The target is a HEPN domain-containing protein from Flavobacteriaceae, or possibly one domain of it.

Target sequence: MARKYLSQAKKELGKKEAFYIALEKALHNFLKAKLNIETSDISKEKITSLLEDRNIDAATINEFMEVLDDCDFARYTPTTNVMMQQEFDKAKQVITKIDKQL

Starting nanobody, numbered sequentially along the chain: QVQLVESGGGLVQAGGSLRLSCAASGSNVSTSNNGWYRQAPGKQRELVAAINRDGIITYADSVKGRFTLSRDNAKNTVYLQMNSLKPEDTAVYYCNVYRYGSYWGQGTQVTVSS

This is the structural model for those sequences.
């Protein structure tokens, strides 16, 4: 399940800009598919609210939102291959947790 | 509400030192991604130094060995110690925090005279 959404981000590991763009897109596509919503231009506040409405626990919501914050941070900050791999693993874990709670 | 207040800027001669402070409220700096960026007139904003929520610090090549980023979690404050300052370091320095969005301070002017 997580592999389906993260395949493009996995291909882009090591390519800073492409990786974080693909990772953010994967998280939005996951939300679109699982919550049956359009996530284009959706605010982080709205994402939080939608996940709360689906009874996702607060800790899991925080983890998801942290990955989104890290993607924004990476636009202005150099990253390493180790950091990209760690972020990929965090994203995989959090979308798996959300899917199990849905 | 996340609020950031920068301080410590000013006028200094080349070779001198300044310490910038970014006092945060409404967000815990130890659980956030934080950064210092600068913008000179007519130039794009550029990274100076950043620290992620895991404590990994990154410096721009132009400041490595001269600038040191630190966090004081008890004071909820991020610092930038700037040593061996050059006229090229003249800019407005901004701190930011990433916590469910990006928050920026108003900036503090650093002017390095030759």
């Amino acid at each position: 399940m997580a592999r389906k959404y993260l395949s493009q981000a996995k291909k882009e590991l090591g390519k800073k800009e492409a990786f974080y763009i693909a990772l953010e897109k994967a998280l939005h596509n996951f939300l679109k598919a699982k919550l049956n919503i359009e996530t284009s231009d959706i605010s982080k506040e709205k994402i939080t609210s939608l996940l709360e409405d689906r009874n996702i626990d607060a800790a899991t919501i925080n983890e998801f939102m942290e990955v989104l914050d890290d993607c924004d941070f990476a636009r202005y900050t150099p990253t390493t291959n180790v950091m990209m791999q760690q972020e990929f693993d965090k994203a995989k874990q959090v979308i798996t947790k959300i899917d199990k709670q849905l | 509400q996340v609020q950031l207040v920068e301080s410590g800027g000013g006028l200094v001669q080349a070779g001198g030192s300044l310490r910038l402070s970014c006092a945060a409220s409404g967000s815990n700096v130890s659980t956030s991604n934080n950064g210092w960026y600068r913008q000179a007139p007519g130039k794009q904003r550029e990274l100076v130094a950043a620290i992620n929520r895991d404590g990994i610090i990154t410096y721009a090549d132009s400041v490595k060995g001269r600038f040191t980023l630190s966090r004081d979690n008890a004071k909820n404050t991020v610092y930038l110690q700037m040593n061996s300052l050059k006229p090229e370091d003249t800019a407005v320095y901004y701190c930011n925090v990433y916590r469910y969005g990006s928050y920026w301070g108003q900036g503090t002017q650093v002017t390095v005279s030759s």

Every structure and binding outcome here is a computed prediction, and none comes from an experiment.

We begin with a mutant that combines p.Arg53Lys, p.Thr58Ser, p.Arg99Phe and p.Tyr100Phe, and the result is a large predicted loss. In the starting nanobody, Arg53 forms salt bridges with the target's Glu66 and Asp70, and Thr58 rests on target Pro78. In the CDR3 loop, Arg99 pairs with target Glu66, and both Arg99 and Tyr100 hydrogen-bond to target Asn62. The mutant cannot be placed reliably on the target. Removing polar groups from CDR3 may contribute, but we cannot separate the four substitutions. The starting design remains the incumbent, our best so far.

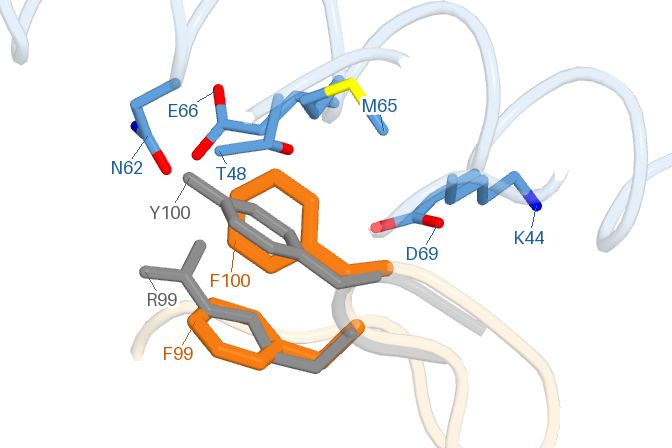
Binder p.Tyr100Phe and p.Arg99Phe are laid onto the earlier pose, with old side chains gray, new ones orange and target residues, including Asn62, Met65 and Glu66, blue. The close-ups each come from a single predicted structure, whose polar contacts are dashed; the description keeps to bonds found in a majority of the models.

Now take p.Tyr98Phe, which gives a predicted gain. This CDR3 ring already lies against the target's Asp72 and Phe73, and without its hydroxyl it also meets target Tyr76. Elsewhere, binder Trp104 picks up that same tyrosine, and binder Thr58 reaches target Thr77. A less polar ring plausibly settles better among these aromatic neighbours. This mutant becomes the incumbent.

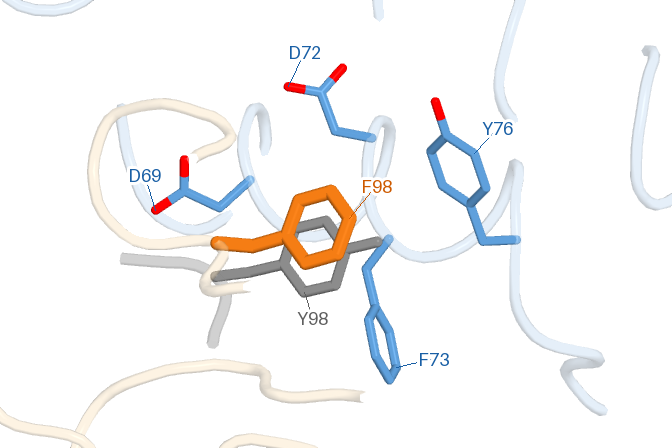
Binder p.Tyr98Phe is shown with target Asp69, Asp72, Phe73 and Tyr76.

At the same position, p.Phe98Gln leaves predicted binding about level. Glutamine still packs against target Asp72 and Phe73, and it trades the contact with Tyr76 for a hydrogen bond to the Phe73 backbone. Binder Arg99 loses its salt bridge to target Glu66. The new bond may offset what is given up, but we keep Phe98.

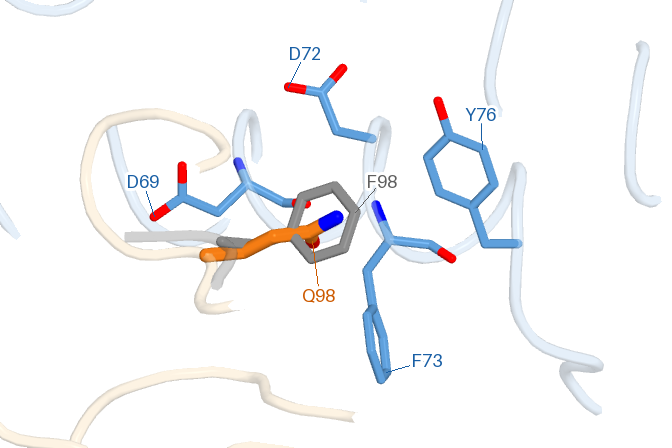
Binder p.Phe98Gln is shown with target Asp69, Asp72, Phe73 and Tyr76.

Over in CDR1, p.Asn34Leu makes no appreciable predicted difference. Either side chain only grazes the target's Phe73. Binder Thr58 lets go of target Thr77, and binder Arg99 of target Glu66, which suggests that neither contact matters much. The incumbent stays.

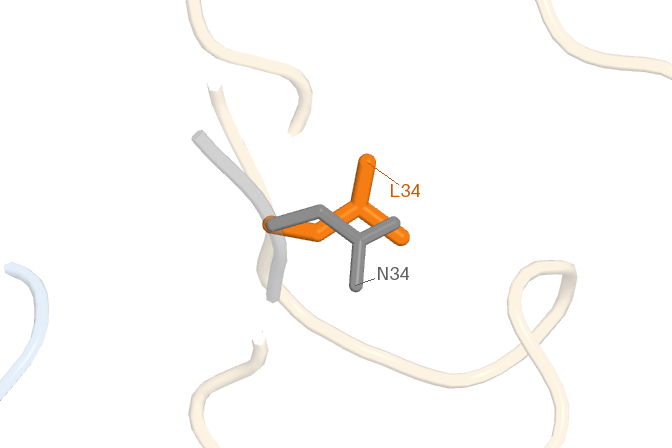
Binder p.Asn34Leu is shown, with no target residue near enough to draw.

Next door, p.Asn33Val brings a large predicted loss. The binder's Asn33 hydrogen-bonds to target Asp70 while lying against Phe73, and with valine there is no dependable model of the complex. Valine is branched close to the backbone and has no side-chain donor for a carboxylate, so both shape and chemistry may be at fault. We keep Asn33.

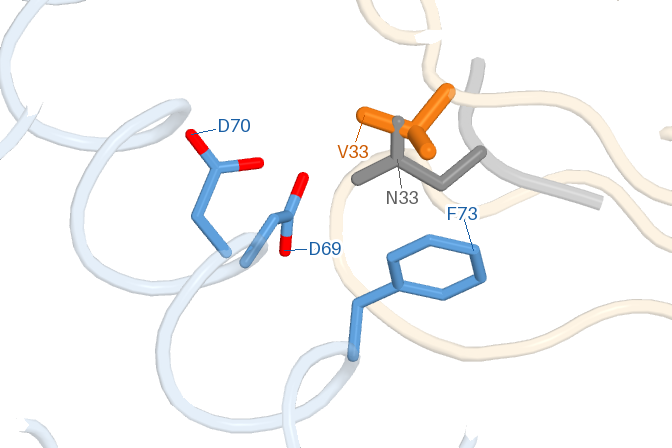
Binder p.Asn33Val is shown with target Asp69, Asp70 and Phe73.

With p.Gly101Ala, the predicted loss is large. Gly101 in CDR3 makes a hydrogen bond from its backbone to the target's Asp69, and adding just a methyl group leaves the binding pose unresolved. The loop probably needs either the close approach or the backbone angles that glycine allows. Gly101 is retained.

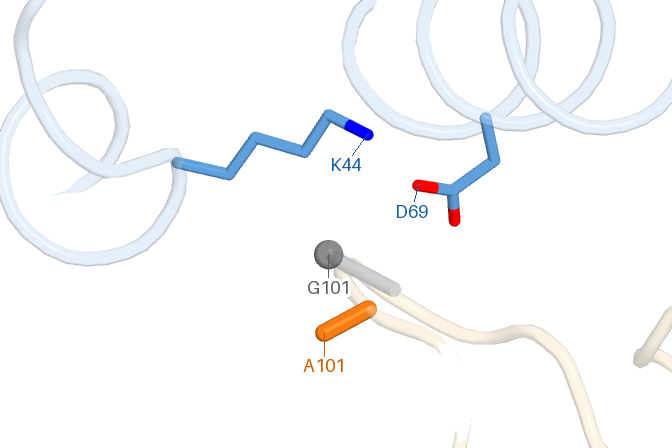
Binder p.Gly101Ala is shown with target Lys44 and Asp69.

Returning to CDR1, p.Asn34Trp produces a predicted gain. Tryptophan, like asparagine, scarcely reaches target Phe73, so direct contact does not explain it. Binder Phe98 now packs against target Asp69 as well, while the Thr58 contact with target Thr77 and the Arg99 salt bridge to target Glu66 disappear. Perhaps the bulky ring supports CDR3 from within the nanobody. We carry Trp34 forward in the new incumbent.

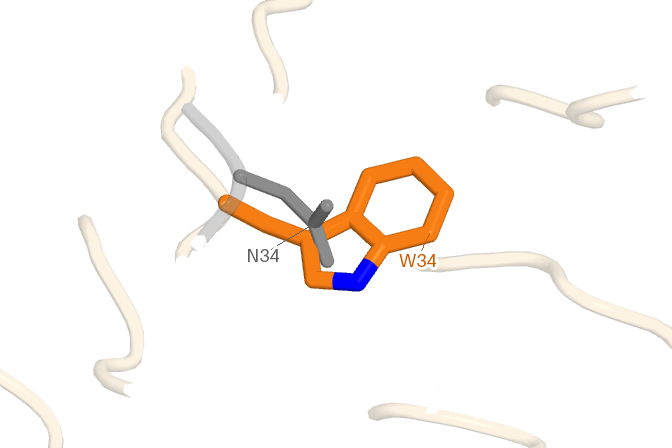
Binder p.Asn34Trp is shown, with no target residue within drawing range.

For p.Tyr100Ala we see a large predicted loss. The binder's tyrosine hydrogen-bonds to target Asn62, packs against Met65 and uses its backbone to bond to Asp69. Alanine preserves only the backbone bond, and binder Phe98 also slips off target Asp69. That backbone bond seems insufficient when nothing replaces the side chain's contacts. The incumbent keeps Tyr100.

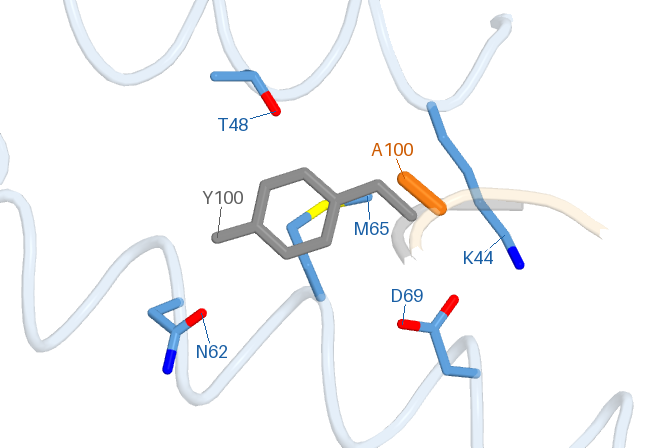
Binder p.Tyr100Ala is shown with target Asn62, Met65 and Asp69.

Combining p.Ile51Phe, p.Arg53Asp, p.Phe98Lys and p.Gly101Arg leads to a large predicted loss. Binder Ile51 has only marginal contact with target Phe73, but the other positions are closely engaged. Aspartate at 53 would face the target's acidic Glu66 and Asp70, lysine at 98 puts a charge where a ring packed, and arginine fills a position where even alanine was costly. No convincing pose emerges, and any of these could be responsible. None is kept.

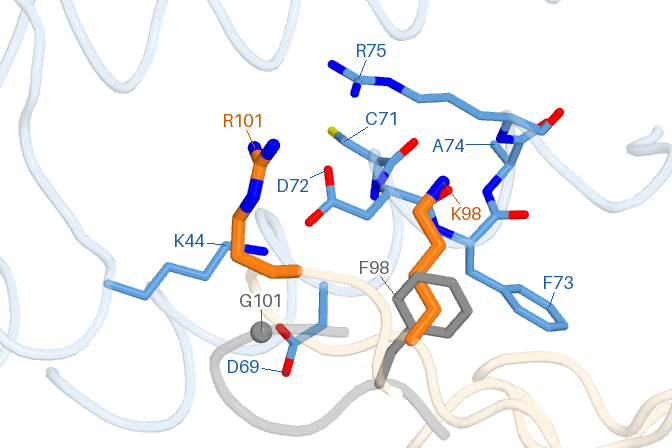
Binder p.Gly101Arg and p.Phe98Lys are laid onto the earlier pose, near target Asp69, Asp72 and Phe73.

The next mutant carries p.Arg53Met, p.Asp54Tyr, p.Tyr100Leu and p.Gly101Asn, and it too shows a large predicted loss. It removes the charges that let binder Arg53 pair with target Glu66 and Asp70, and binder Asp54 with target Lys90. It also discards the hydroxyl that bonds to target Asn62 and replaces the glycine beside target Asp69. With no trustworthy pose, we cannot apportion the blame, and the incumbent stands.

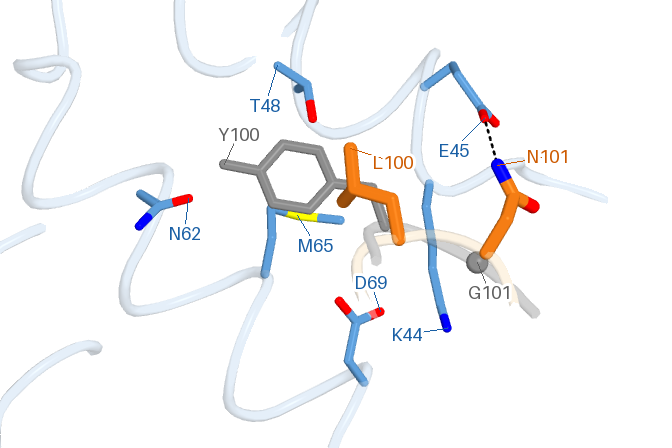
Binder p.Tyr100Leu and p.Gly101Asn are shown with target Lys44, Asn62, Met65 and Asp69.

Together, p.Ser30Gly, p.Ala50Thr, p.Arg99Lys and p.Ser102Ala yield a predicted gain. Binder positions 30 and 102 make no lasting target contact before or after, and position 99 only brushes target Asn62 and Asp69. In CDR2, Thr50 keeps alanine's packing against target Phe73 and adds both packing and a hydrogen bond with Thr77. Binder Ile56 meets target Met83, while binder Leu47 leaves target Pro78 and the salt bridge from binder Asp54 to target Lys90 breaks. Threonine is an attractive explanation, though this mutant alone cannot establish it. All four substitutions enter the incumbent.

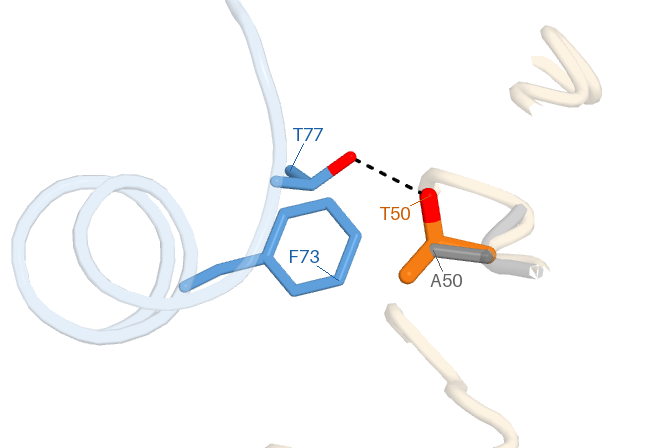
Binder p.Ala50Thr is shown with target Phe73 and Thr77.

Putting the hydroxyl back with p.Phe98Tyr results in a predicted loss. The ring holds on to target Asp69, Asp72 and Phe73, but both it and binder Trp104 lose touch with target Tyr76. This mirrors the earlier comparison and suggests that a hydroxyl at the ring's tip hinders packing here. Phe98 stays.

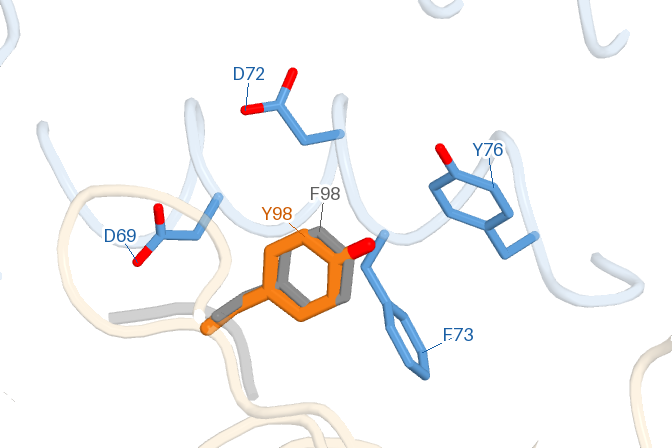
Binder p.Phe98Tyr is shown with target Asp69, Asp72, Phe73 and Tyr76.

Another reversal, p.Trp34Asn, comes with a large predicted loss. Position 34 again makes little contact with target Phe73 either way. Binder Leu47 gains target Thr77, but binder Phe98 loses the packing against target Asp69 that arrived with tryptophan. That fits an indirect supporting role, one that leucine was perhaps too small to fill. We keep Trp34.

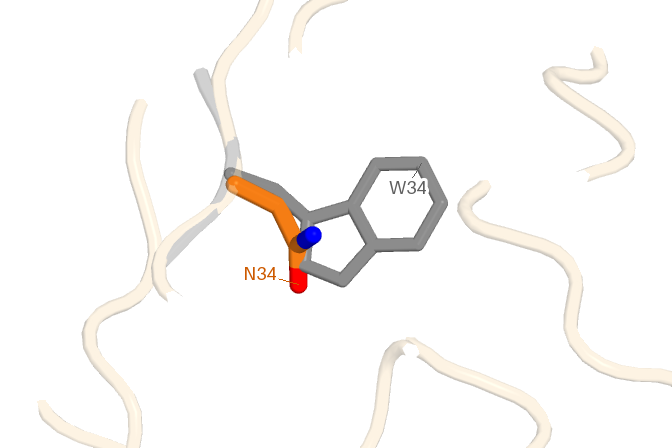
Binder p.Trp34Asn is shown, with no target residue close enough to include.

A large predicted loss follows from p.Phe98Asn. Asparagine still touches target Asp69 and Phe73 but no longer Asp72 or Tyr76. The binder's framework finds new contacts, Tyr37 with the backbone of target Tyr76 and Leu47 with target Thr77 and Pro78. Meanwhile binder Asn52 leaves target Phe73, and binder Tyr100 loses its bond to target Asn62. Asparagine may be too short to fill the site or make glutamine's compensating bond. The incumbent is unchanged.

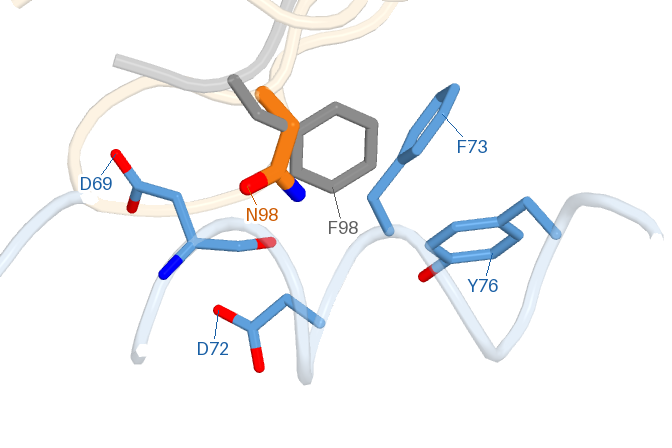
Binder p.Phe98Asn is shown with target Asp69, Asp72, Phe73 and Tyr76.

Consider p.Asn33His, where the outcome is a predicted loss. Histidine preserves both the hydrogen bond to target Asp70 and the packing against Phe73, and binder Leu47 adds a contact with target Thr77. The contacts do not account for the loss, although a larger, rigid side chain might fit less comfortably. Asn33 remains.

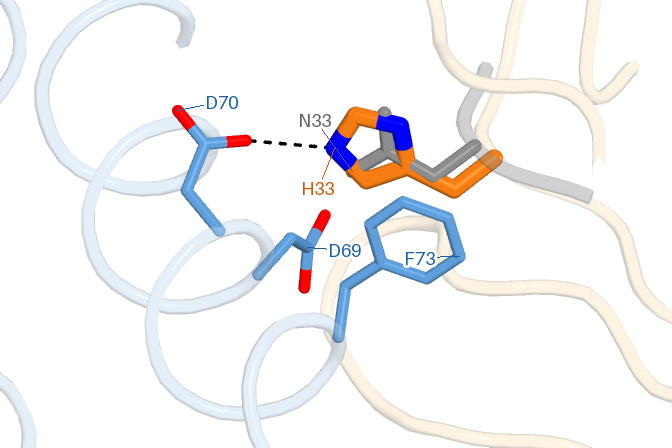
Binder p.Asn33His is shown with target Asp69, Asp70 and Phe73.

With p.Tyr100Asn, we find neither a clear predicted gain nor a loss. Like alanine, asparagine keeps the backbone bond to target Asp69 and gives up Asn62 and Met65. This time, however, binder Lys99 takes over hydrogen bonding to target Asn62. That may explain the difference, though the surrounding sequence has also changed since the alanine mutant. The incumbent retains tyrosine.

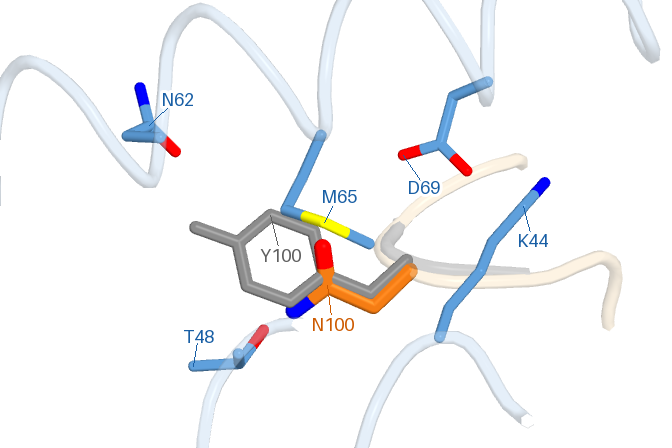
Binder p.Tyr100Asn is shown with target Asn62, Met65 and Asp69.

Now we combine p.Asn33Leu, p.Thr50Phe, p.Arg53His and p.Ile56Tyr, and get a large predicted loss. Binder Leu33 cannot hydrogen-bond to target Asp70, and Phe50 gives up target Phe73 and the bond to Thr77, lying instead on Thr77 and Pro78. Binder His53 bonds to target Asp70 but lacks arginine's salt bridges, while Tyr56 stays on target Met83. The whole pose shifts, with binder Asn52 leaving target Phe73 and binder Phe98 exchanging target Asp69 for Thr77. Lost polar contacts and extra bulk could both contribute, and we keep none of these substitutions.

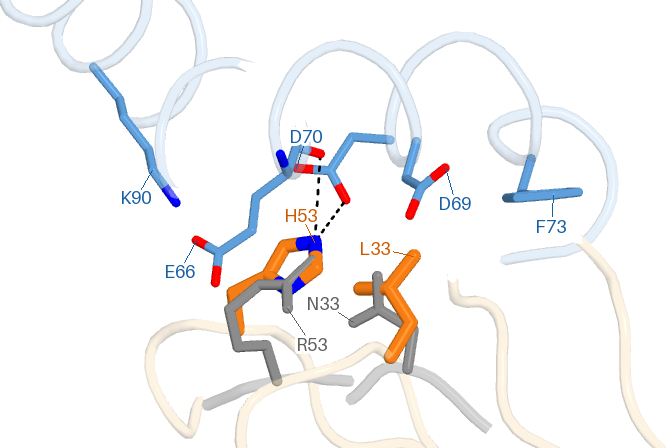
Binder p.Arg53His and p.Asn33Leu are shown with target Glu66, Asp70 and Phe73.

The substitution p.Phe98Leu incurs a large predicted loss. Leucine maintains packing against target Asp69, Asp72 and Phe73 but misses Tyr76, and binder Tyr100 picks up target Lys44. Hydrophobicity alone appears insufficient, since leucine offers neither phenylalanine's flat ring nor glutamine's hydrogen bond. Phenylalanine stays in place.

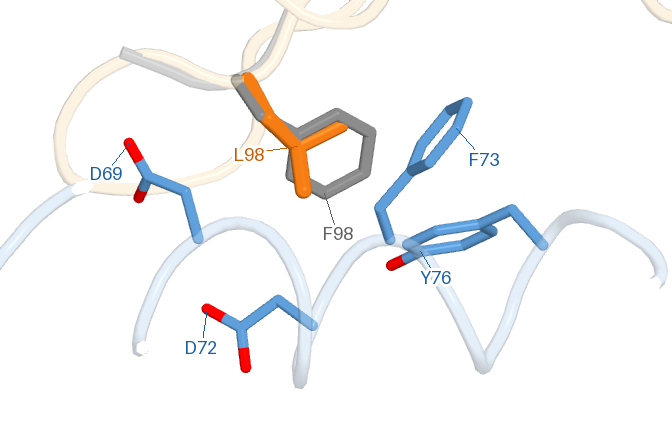
Binder p.Phe98Leu is shown with target Asp69, Asp72, Phe73 and Tyr76.

Reverting with p.Thr50Ala gives a predicted loss. Alanine still sits against target Phe73, but the packing and hydrogen bond with Thr77 vanish, as does a bond from binder Arg53 to the backbone of target Glu66. The salt bridge from binder Asp54 to target Lys90 returns without making up the difference. This isolates Thr50 as a contributor within the earlier group of four, and we keep it.

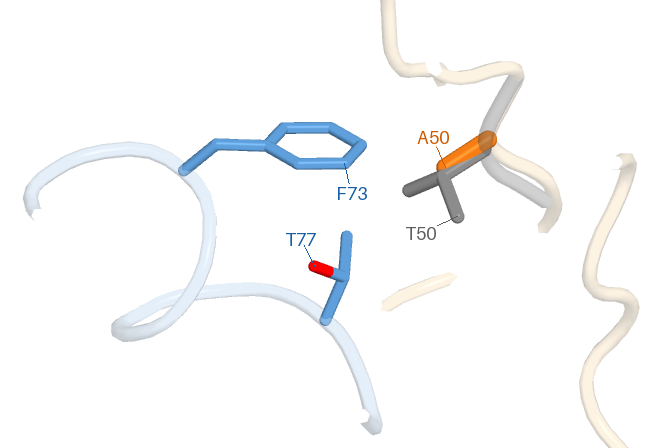
Binder p.Thr50Ala is shown with target Phe73 and Thr77.

The incumbent is therefore our best design overall, with a confidently modelled interface and a large predicted gain over the start. It carries p.Ser30Gly, p.Asn34Trp, p.Ala50Thr, p.Tyr98Phe, p.Arg99Lys and p.Ser102Ala.

Its sequence is: QVQLVESGGGLVQAGGSLRLSCAASGSNVGTSNWGWYRQAPGKQRELVATINRDGIITYADSVKGRFTLSRDNAKNTVYLQMNSLKPEDTAVYYCNVFKYGAYWGQGTQVTVSS

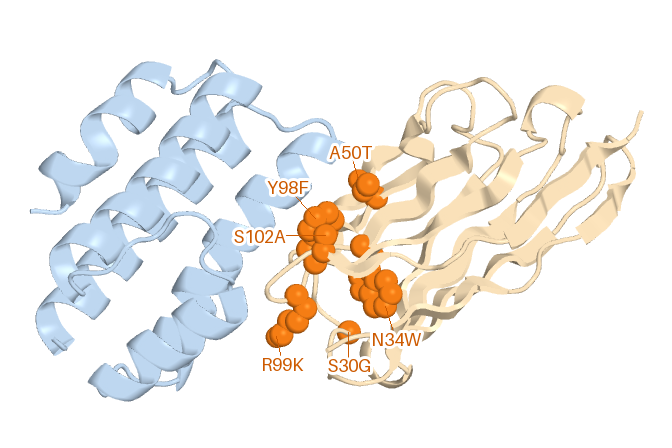
The whole final complex has the target in pale blue and the binder in pale orange, with side chains that differ from the start as orange spheres.

So what does this target want? The predictions favor close packing around its helical Phe73 and Tyr76, with binder Asn33, Thr50, Asn52 and Phe98 on the former, and Tyr37, Phe98 and Trp104 on the latter. Phenylalanine is preferred at binder position 98, although glutamine held level in an earlier design. Position 50 benefits from a small side chain that can hydrogen-bond to target Thr77, and position 34 from tryptophan, probably as internal support.

Along the target's acidic stretch, the predictions favor hydrogen-bond donors and positive charge on the binder: Asn33 for Asp70, the backbone of Tyr100 and Gly101 for Asp69, and Arg53 for Glu66 and Asp70, although that arginine was never changed alone. Target Asn62 seems to want a partner from binder position 100 or 99. Salt bridges from binder positions 54 and 99 appear dispensable.

On the same predictions, avoid adding a side chain at binder position 101, or using valine or histidine at 33. Avoid tyrosine, leucine or asparagine at 98, returning to asparagine at 34, and trimming 50 or 100 to alanine.